The target is a GrpB family protein from an uncultured Campylobacter species, and the binder is a 78-residue minibinder.

Target: MSNKLLSMSLQELWRLFPIRLVPHDPRWGEYFRQEREILRGLLQDHGEIKIHHIGSTAVRGIWAKPIVDILIECSDIAAAKQRLIEAGYLVMSEKGSRCSLNKGYTEAGFAERVFHVHLRNFGDADEIFFRDFLRANADIAERY

Starting binder: ESAIVRALKLQQEAAKKEAKKLLDKLEKEGKLSDEELVRYIEAAEAIDDPDDLYDFMVKFLELFEKNGMSEEFRKIFQ

Backbone model:
């Protein structure tokens, strides 16, 4: 735990962890694939899991936050959460059975590779898939 | 709870608070109906993690640009 981080003003914290949009970077797909293999290894004893690249970095042709969002559908979220914590993920939020974790937030700001992992039950992510579909198909969304 | 997580939560709460002030300003100026105000406030209250904050920023920036307040909104995150 860093005393410097705890003593920073809100303005200083925004400089460390800015919110910005950037053009699509094809390296995000590579970062996802590499992290997916790490996550598969961490969760190899969890039975069936599904790992998806989601969010704005998964949609070509739109500006995106430079953070790779990953959805993991699994049946034992508490166990998966614990494995990710042991691997260096930080728990950001928990609501019901849903858990969101982050990797790449450091005391010096964002690392080169930043991940958000969302742990959800199977079938509990339809709104995410629909959102990403609409982002990828703006002409269809406009007609609705 | 780590210092990083605490810092991110402070950022989230600060952004929610300032955005509600801007929403109230739009409503008082007649640029946002009572029903729209409730919907945007509910969206701000639903922020729970950094992804929610990012989606909130994108959605609300569009609203505030439409009404000439985008610079005020961006200052929330600086």
């Amino acid at each position: 735990m860093s005393n410097k981080l705890l003593s920073m003003s809100l303005q200083e914290l925004w400089r460390l962890f800015p919110i910005r949009l950037v053009p699509h970077d094809p390296r995000w797909g590579e970062y996802f694939r590499q992290e997916r293999e790490i996550l598969r290894g961490l969760l190899q004893d969890h039975g069936e899991i599904k790992i998806h690249h989601i969010g704005s970095t998964a949609v070509r042709g739109i500006w995106a936050k430079p953070i790779v969002d990953i959805l993991i559908e699994c049946s034992d979220i508490a166990a998966a959460k614990q494995r990710l914590i042991e691997a260096g993920y930080l728990v950001m939020s928990e609501k019901g059975s849903r858990c969101s974790l982050n990797k790449g937030y450091t005391e010096a700001g964002f690392a080169e590779r930043v991940f958000h992992v969302h742990l959800r039950n199977f079938g509990d992510a339809d709104e995410i898939f629909f959102r990403d579909f609409l982002r990828a198909n703006a002409d269809i969304a406009e007609r609705y | 709870e780590s210092a990083i997580v605490r810092a991110l939560k402070l950022q989230q709460e600060a952004a929610k608070k300032e955005a509600k002030k801007l929403l109230d300003k739009l409503e008082k100026e007649g640029k946002l109906s009572d029903e729209e105000l409730v919907r945007y406030i509910e969206a701000a209250e639903a922020i729970d993690d950094p992804d929610d904050l990012y989606d909130f920023m994108v959605k609300f920036l569009e609203l505030f640009e439409k009404n000439g307040m985008s610079e005020e909104f961006r200052k929330i995150f600086q």

All structures here are computed, and every effect was judged by comparing a structure prediction model's interface scores, so nothing was measured.

The first mutant carried V5M, P50A and F77Y, and it was far inferior to the starting design by the score. In the starting binder, V5 in helix 1 touched the target's L90, P50 at the start of helix 3 rested against M92 and H116, and F77 in helix 4 lay against W14 and I19. The mutant had no reliable modelled placement, so its new contacts cannot be read. The hydroxyl that Y adds to F may have suited that nonpolar setting poorly. The starting design remained the current lead.

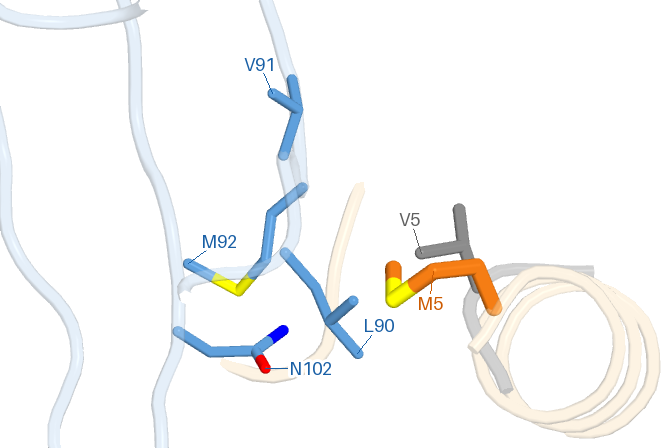
Close-up of V5M, with the old side chain in gray, the new one in orange and target residues L90, V91, M92 and N102 in blue. Throughout, dashed lines are the polar contacts of just the one model drawn; the text follows the consensus of the predictions, so the two can differ.

P50F, Y54F and F77Y made up the next mutant, which was also far inferior by the score. Y54, in helix 3, had packed against the target's I19, R20, L21 and K65 and hydrogen-bonded to the backbone of R20. Again no dependable pose emerged. F lacks the hydroxyl of Y, so F54 could not have kept that hydrogen bond, a plausible but unproven part of the loss. The lead did not change.

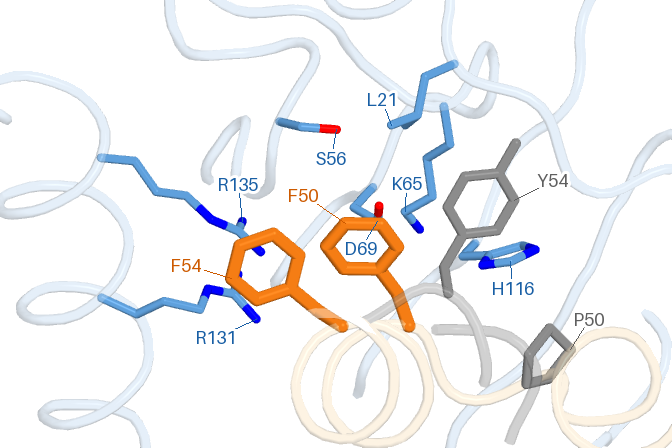
P50F and Y54F, laid onto the earlier design's pose, near target residues K65, D69 and H116.

The mutant with Q11M, D51S and L61R was far superior to the starting design by the score, and became the current lead. Q11, in helix 1, had packed on the target's L13 and W14 and hydrogen-bonded to the backbone of L13; M11 gave up that bond but added contact with F17. In helix 3, D51 had paired with K65 and bonded to H116 and H118 while sitting near the like-charged D69; S51 kept only a hydrogen bond to K65. Position 61 had no steady contact before or after. M's nonpolar side chain probably suits its greasy neighbors, though the three mutations were not separated.

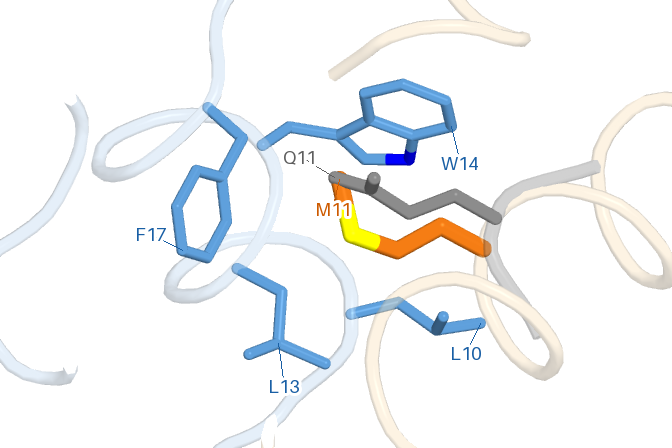
Q11M beside target residues L10, L13, W14 and F17.

Next came R6K, M11Q and L53F, a combination far inferior to the current lead by the score. K6 in helix 1 still packed on the target's L6, and F53 in helix 3 still met W14 and I19, just as R6 and L53 had. Q11 regained its bond to the backbone of L13 but lost F17. The likeliest reading is that a polar side chain serves this nonpolar spot less well, although the other two mutations may have contributed. The lead stood.

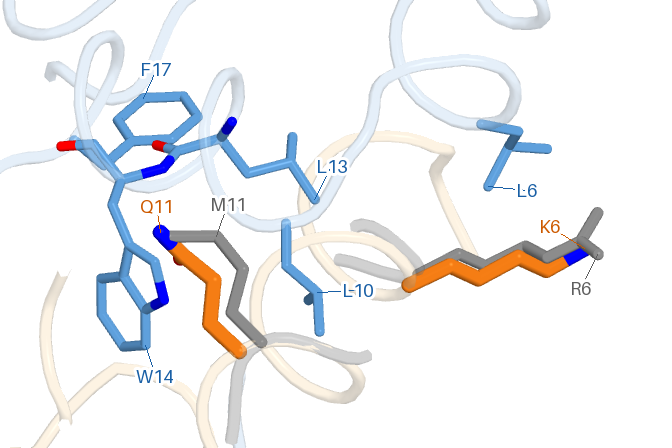
M11Q and R6K, with target residues L6, L13, W14 and F17.

L8F, M11F and A15W were then tried together in helix 1, and the mutant scored as far inferior. In the lead, L8 lay among the target's F17, M92 and Y105, M11 among L13, W14 and F17, and A15 against W14. The model gave no trustworthy arrangement for the replacements. W is much larger than A, so crowding at position 15 is possible, but the prediction cannot confirm it. The lead was kept.

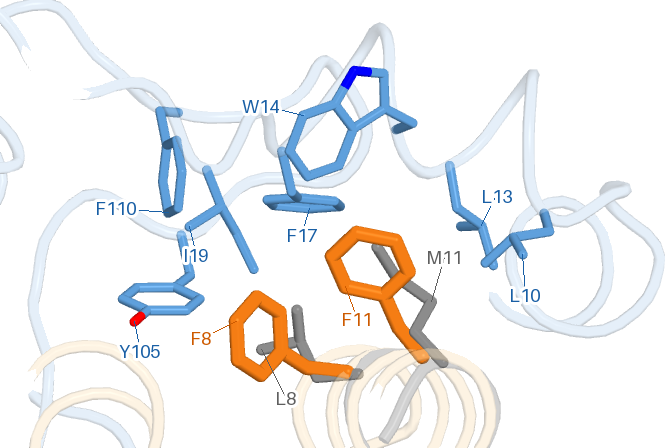
L8F and M11F, with target residues L13, W14, F17 and Y105.

The mutations A14F, P50W and S51V produced a mutant far inferior to the current lead by the score. A14, in helix 1, had touched the target's L10; P50 had packed on M92 and Y105; S51 had bonded to K65. No firm pose was predicted for the mutant. V's side chain cannot form a hydrogen bond, so the link to K65 could not have survived in that form, which may be one cause among several. The lead was unchanged.

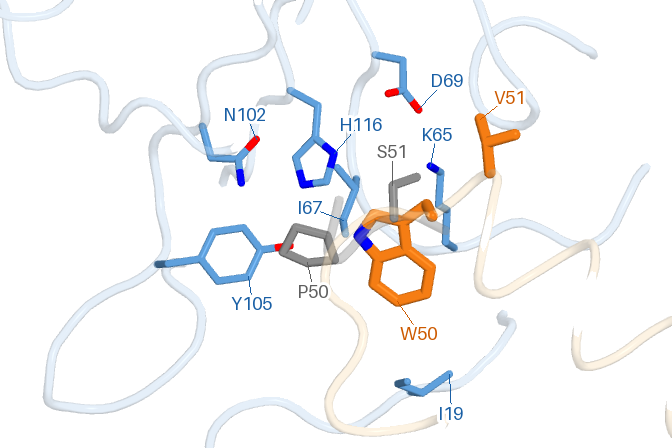
P50W and S51V, laid onto the earlier design's pose, near target residues K65, Y105 and H116.

With R6D, P50E and L53F, the mutant was far inferior by the score. E50 hydrogen-bonded to the target's Y105 and packed on Y105 and H116, but no longer met M92. F53 kept L53's contacts with W14 and I19, while D6 had only marginal contact with L6. D is shorter than R, which may explain the weakened contact there. New bonds from D48 and S51 to S93, D69 and H116 did not offset the predicted loss. The lead carried on.

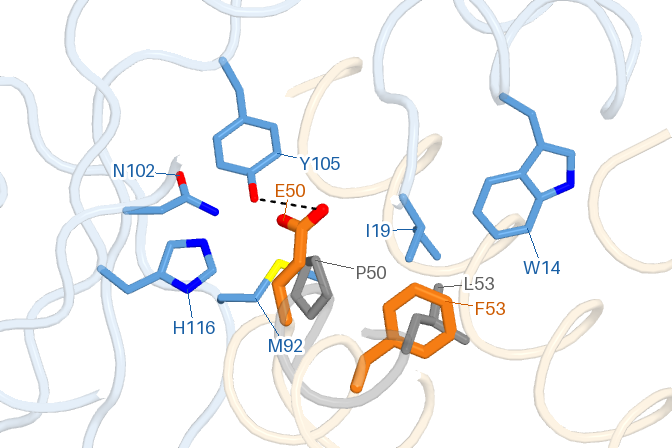
P50E and L53F, with target residues W14, I19, Y105 and H116.

The mutant bearing A15S and P50Q was superior to the current lead by the score, and replaced it. S15 hydrogen-bonded to the target's W14, which A15 had only packed against. Q50 traded M92 for H116 while keeping Y105. Elsewhere, Y54 gained W14 and a bond to the backbone of F17, and E18 reached L10, whereas S51 lost its bond to K65 and L53 lost I19. S's polar hydroxyl, absent from A, probably helped at position 15, but the share due to each mutation is unknown.

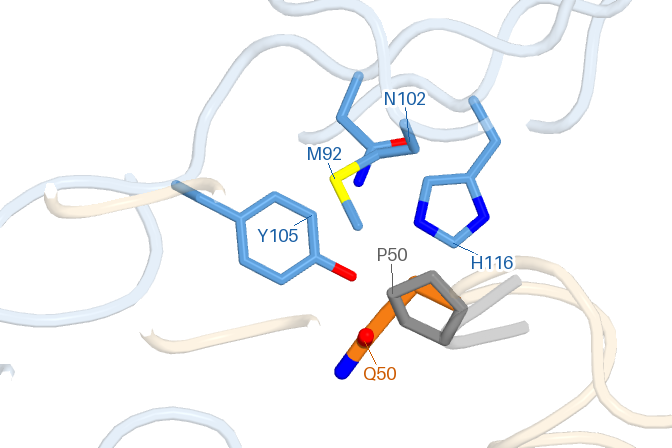
P50Q, with target residues M92, Y105 and H116.

S15A, Q50D and Y54D together gave a mutant far inferior to this new lead by the score. A15 only grazed the target's W14 and I19. D50 bonded to Y105 and still met H116. Y54 had covered W14, I19, K65, I67 and F110; D54 kept only K65, now through a salt bridge, and sat near the like-charged D69. A small, charged side chain probably cannot replace Y's broad aromatic surface. The lead held.

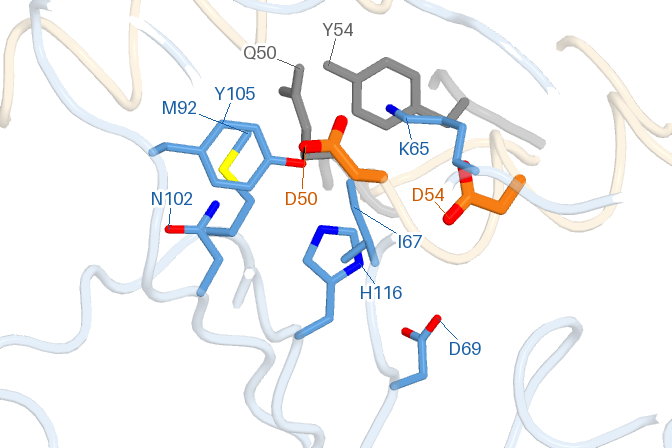
Y54D and Q50D, with target residues K65, D69, Y105 and H116.

Q50R and L53N followed, and this mutant was far inferior by the score. R50 left the target's Y105 and H116, packed on H118 and came close to K65. N53 had no steady contact, where L53 had packed on W14. The whole pose also differed, so no single swap explains the result; repulsion between R50 and K65, both positive, may have played a part. The lead was retained.

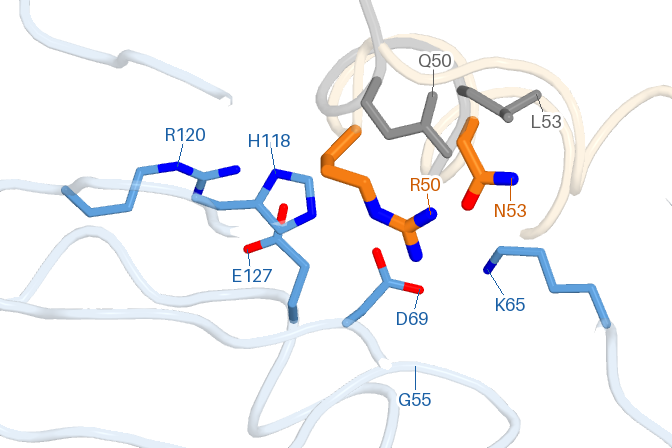
Q50R and L53N, with the old binder laid onto the new pose, near target residues K65, H118 and R120.

The mutant with D49I and V58W proved far inferior to the current lead by the score. D49, in the loop before helix 3, had bonded to and packed on the target's S100; I49 packed on S100 and M92 instead. W58, in helix 3, kept L21 but lost I19. D48 gained a salt bridge with K95, while S15 lost its bond to W14. I's side chain cannot hydrogen-bond to S100, which may account for some of the deficit. The lead stayed.

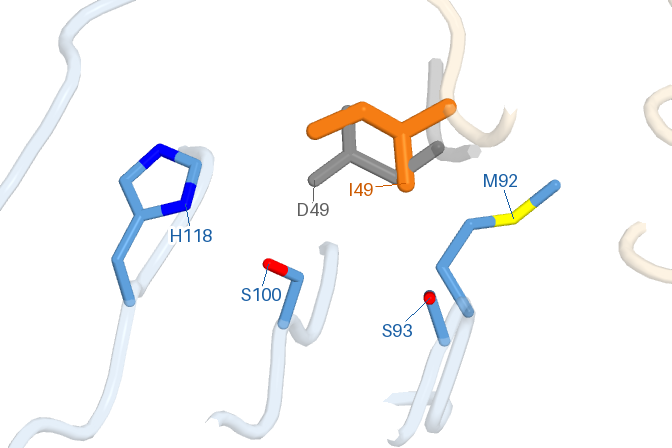
D49I, with target residues M92, S93, S100 and H118.

M11Y, D49S and F77I came next, and their mutant was far inferior by the score. Y11 held the target's L13, W14 and F17 and added L10 and a bond to the backbone of F17. S49, however, had only slight contact with S93 and S100, and I77 met I19 rather than W14. I lacks the aromatic ring that F offers W14, a possible factor, yet the mutations cannot be told apart. The lead was not displaced.

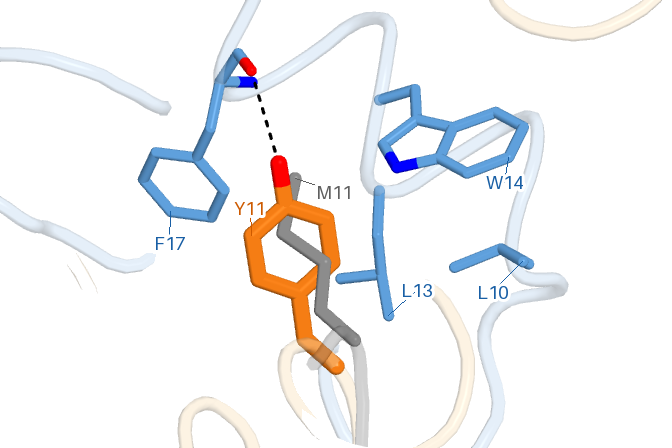
M11Y, with target residues L10, L13, W14 and F17.

Combining D49P, Q50D and Y54S yielded a mutant far inferior to the current lead by the score. The pose shifted. P49 packed on the target's H118, and D50 bonded to S93 and S100 and formed a salt bridge with R120. S54 had no steady contact, leaving behind everything Y54 had covered. S is probably too small to fill in for Y, and the new polar contacts at D50 did not make up the difference. The lead remained in place.

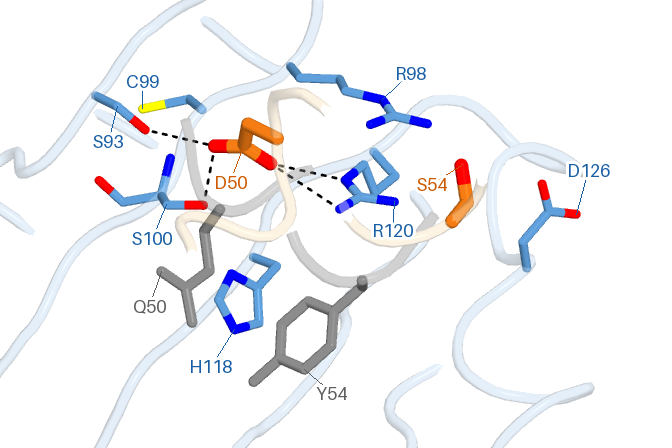
Q50D and Y54S, with the old binder laid onto the new pose, near target residues S93, R98, S100 and R120.

A3E, L26M and V58I formed a mutant that was superior by the score, and it became the current lead. A3, near the start of helix 1, had lightly touched the target's N3, L5 and L6; E3 instead sat near the like-charged E107. Position 26 had no steady contact either way. I58 kept L21 but lost I19. These contacts do not explain the gain.

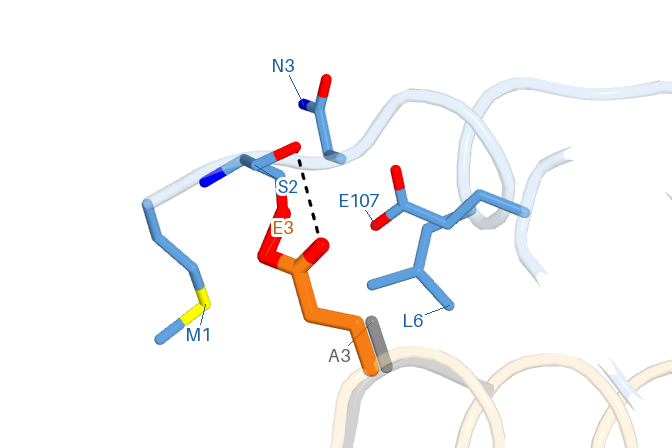
A3E, with target residues S2, N3, L6 and E107.

The mutant with E3L, R6H and E18D was far inferior to that lead by the score. L3 packed on the target's S2 and L6, and H6 held on to L6, but D18 met L10 only weakly. Elsewhere, I4 lost L5, and R61 lost both its packing on I19 and its bond to that residue's backbone. D is shorter than E, which may explain the weaker reach to L10. The lead persisted.

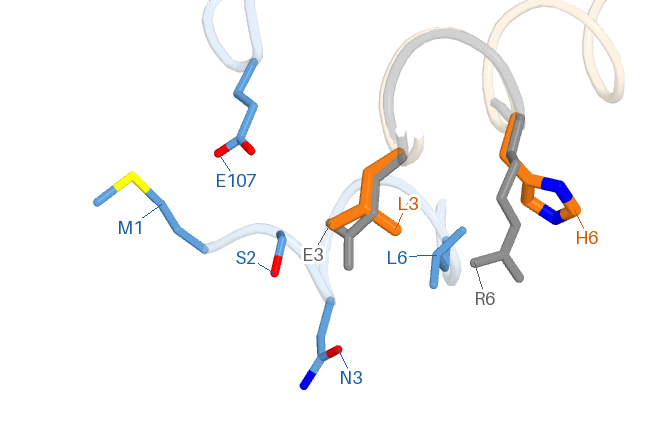
E3L and R6H, with target residues S2, N3, L6 and E107.

E3N, Y54V and I58F were combined in the last mutant, which was far inferior by the score. Y54 had packed on the target's W14, I19, K65 and F110 and bonded to the backbone of F17, and I58 had packed on L21. No reliable pose was found for the mutant. V has neither an aromatic ring nor a hydroxyl, so it could not have reproduced Y54's role, a likely but unisolated contribution.

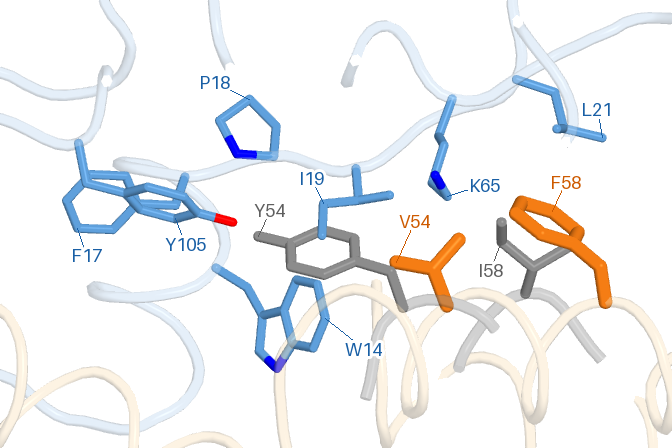
Y54V and I58F, with target residues W14, F17, I19, L21 and K65.

The best design overall is therefore the mutant that introduced A3E, L26M and V58I on top of the earlier gains, and it is far superior to the starting design by the score.

Final binder: ESEIVRALKLMQEASKKEAKKLLDKMEKEGKLSDEELVRYIEAAEAIDDQSDLYDFMIKFRELFEKNGMSEEFRKIFQ

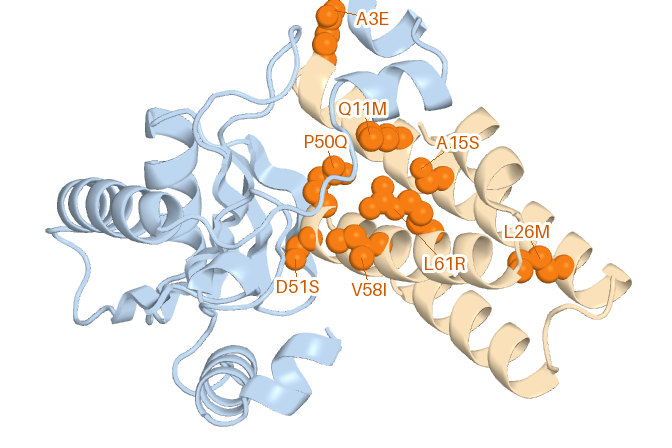
The whole final complex, with the target in pale blue, the binder in pale orange and the side chains that differ from the start as orange spheres.

Every mutant combined mutations, so these lessons are what the predictions favor, not proven single effects. This target presents a nonpolar groove around L10, L13, W14 and F17, and the predictions favor M at binder position 11, with small A14 and S15 beside it; Q, F and Y at 11 appeared only in inferior mutants once M was in place. Position 54 seems to want Y, which pairs aromatic surface with a hydrogen bond: F, D, S and V all came with large losses. L53 and F77 supply nonpolar contact near W14, and no replacement tried at either was favored. D49 is best kept for its bond to S100. Position 50 favors neutral, polar Q over the charged or bulky side chains tried, and position 58 favors I over W or F. E3 also belongs to the best design, for reasons the contacts leave open. What to avoid, on this evidence, is polar or shrunken side chains facing W14, positive charge near K65, and large aromatics forced into helix positions now held by small residues.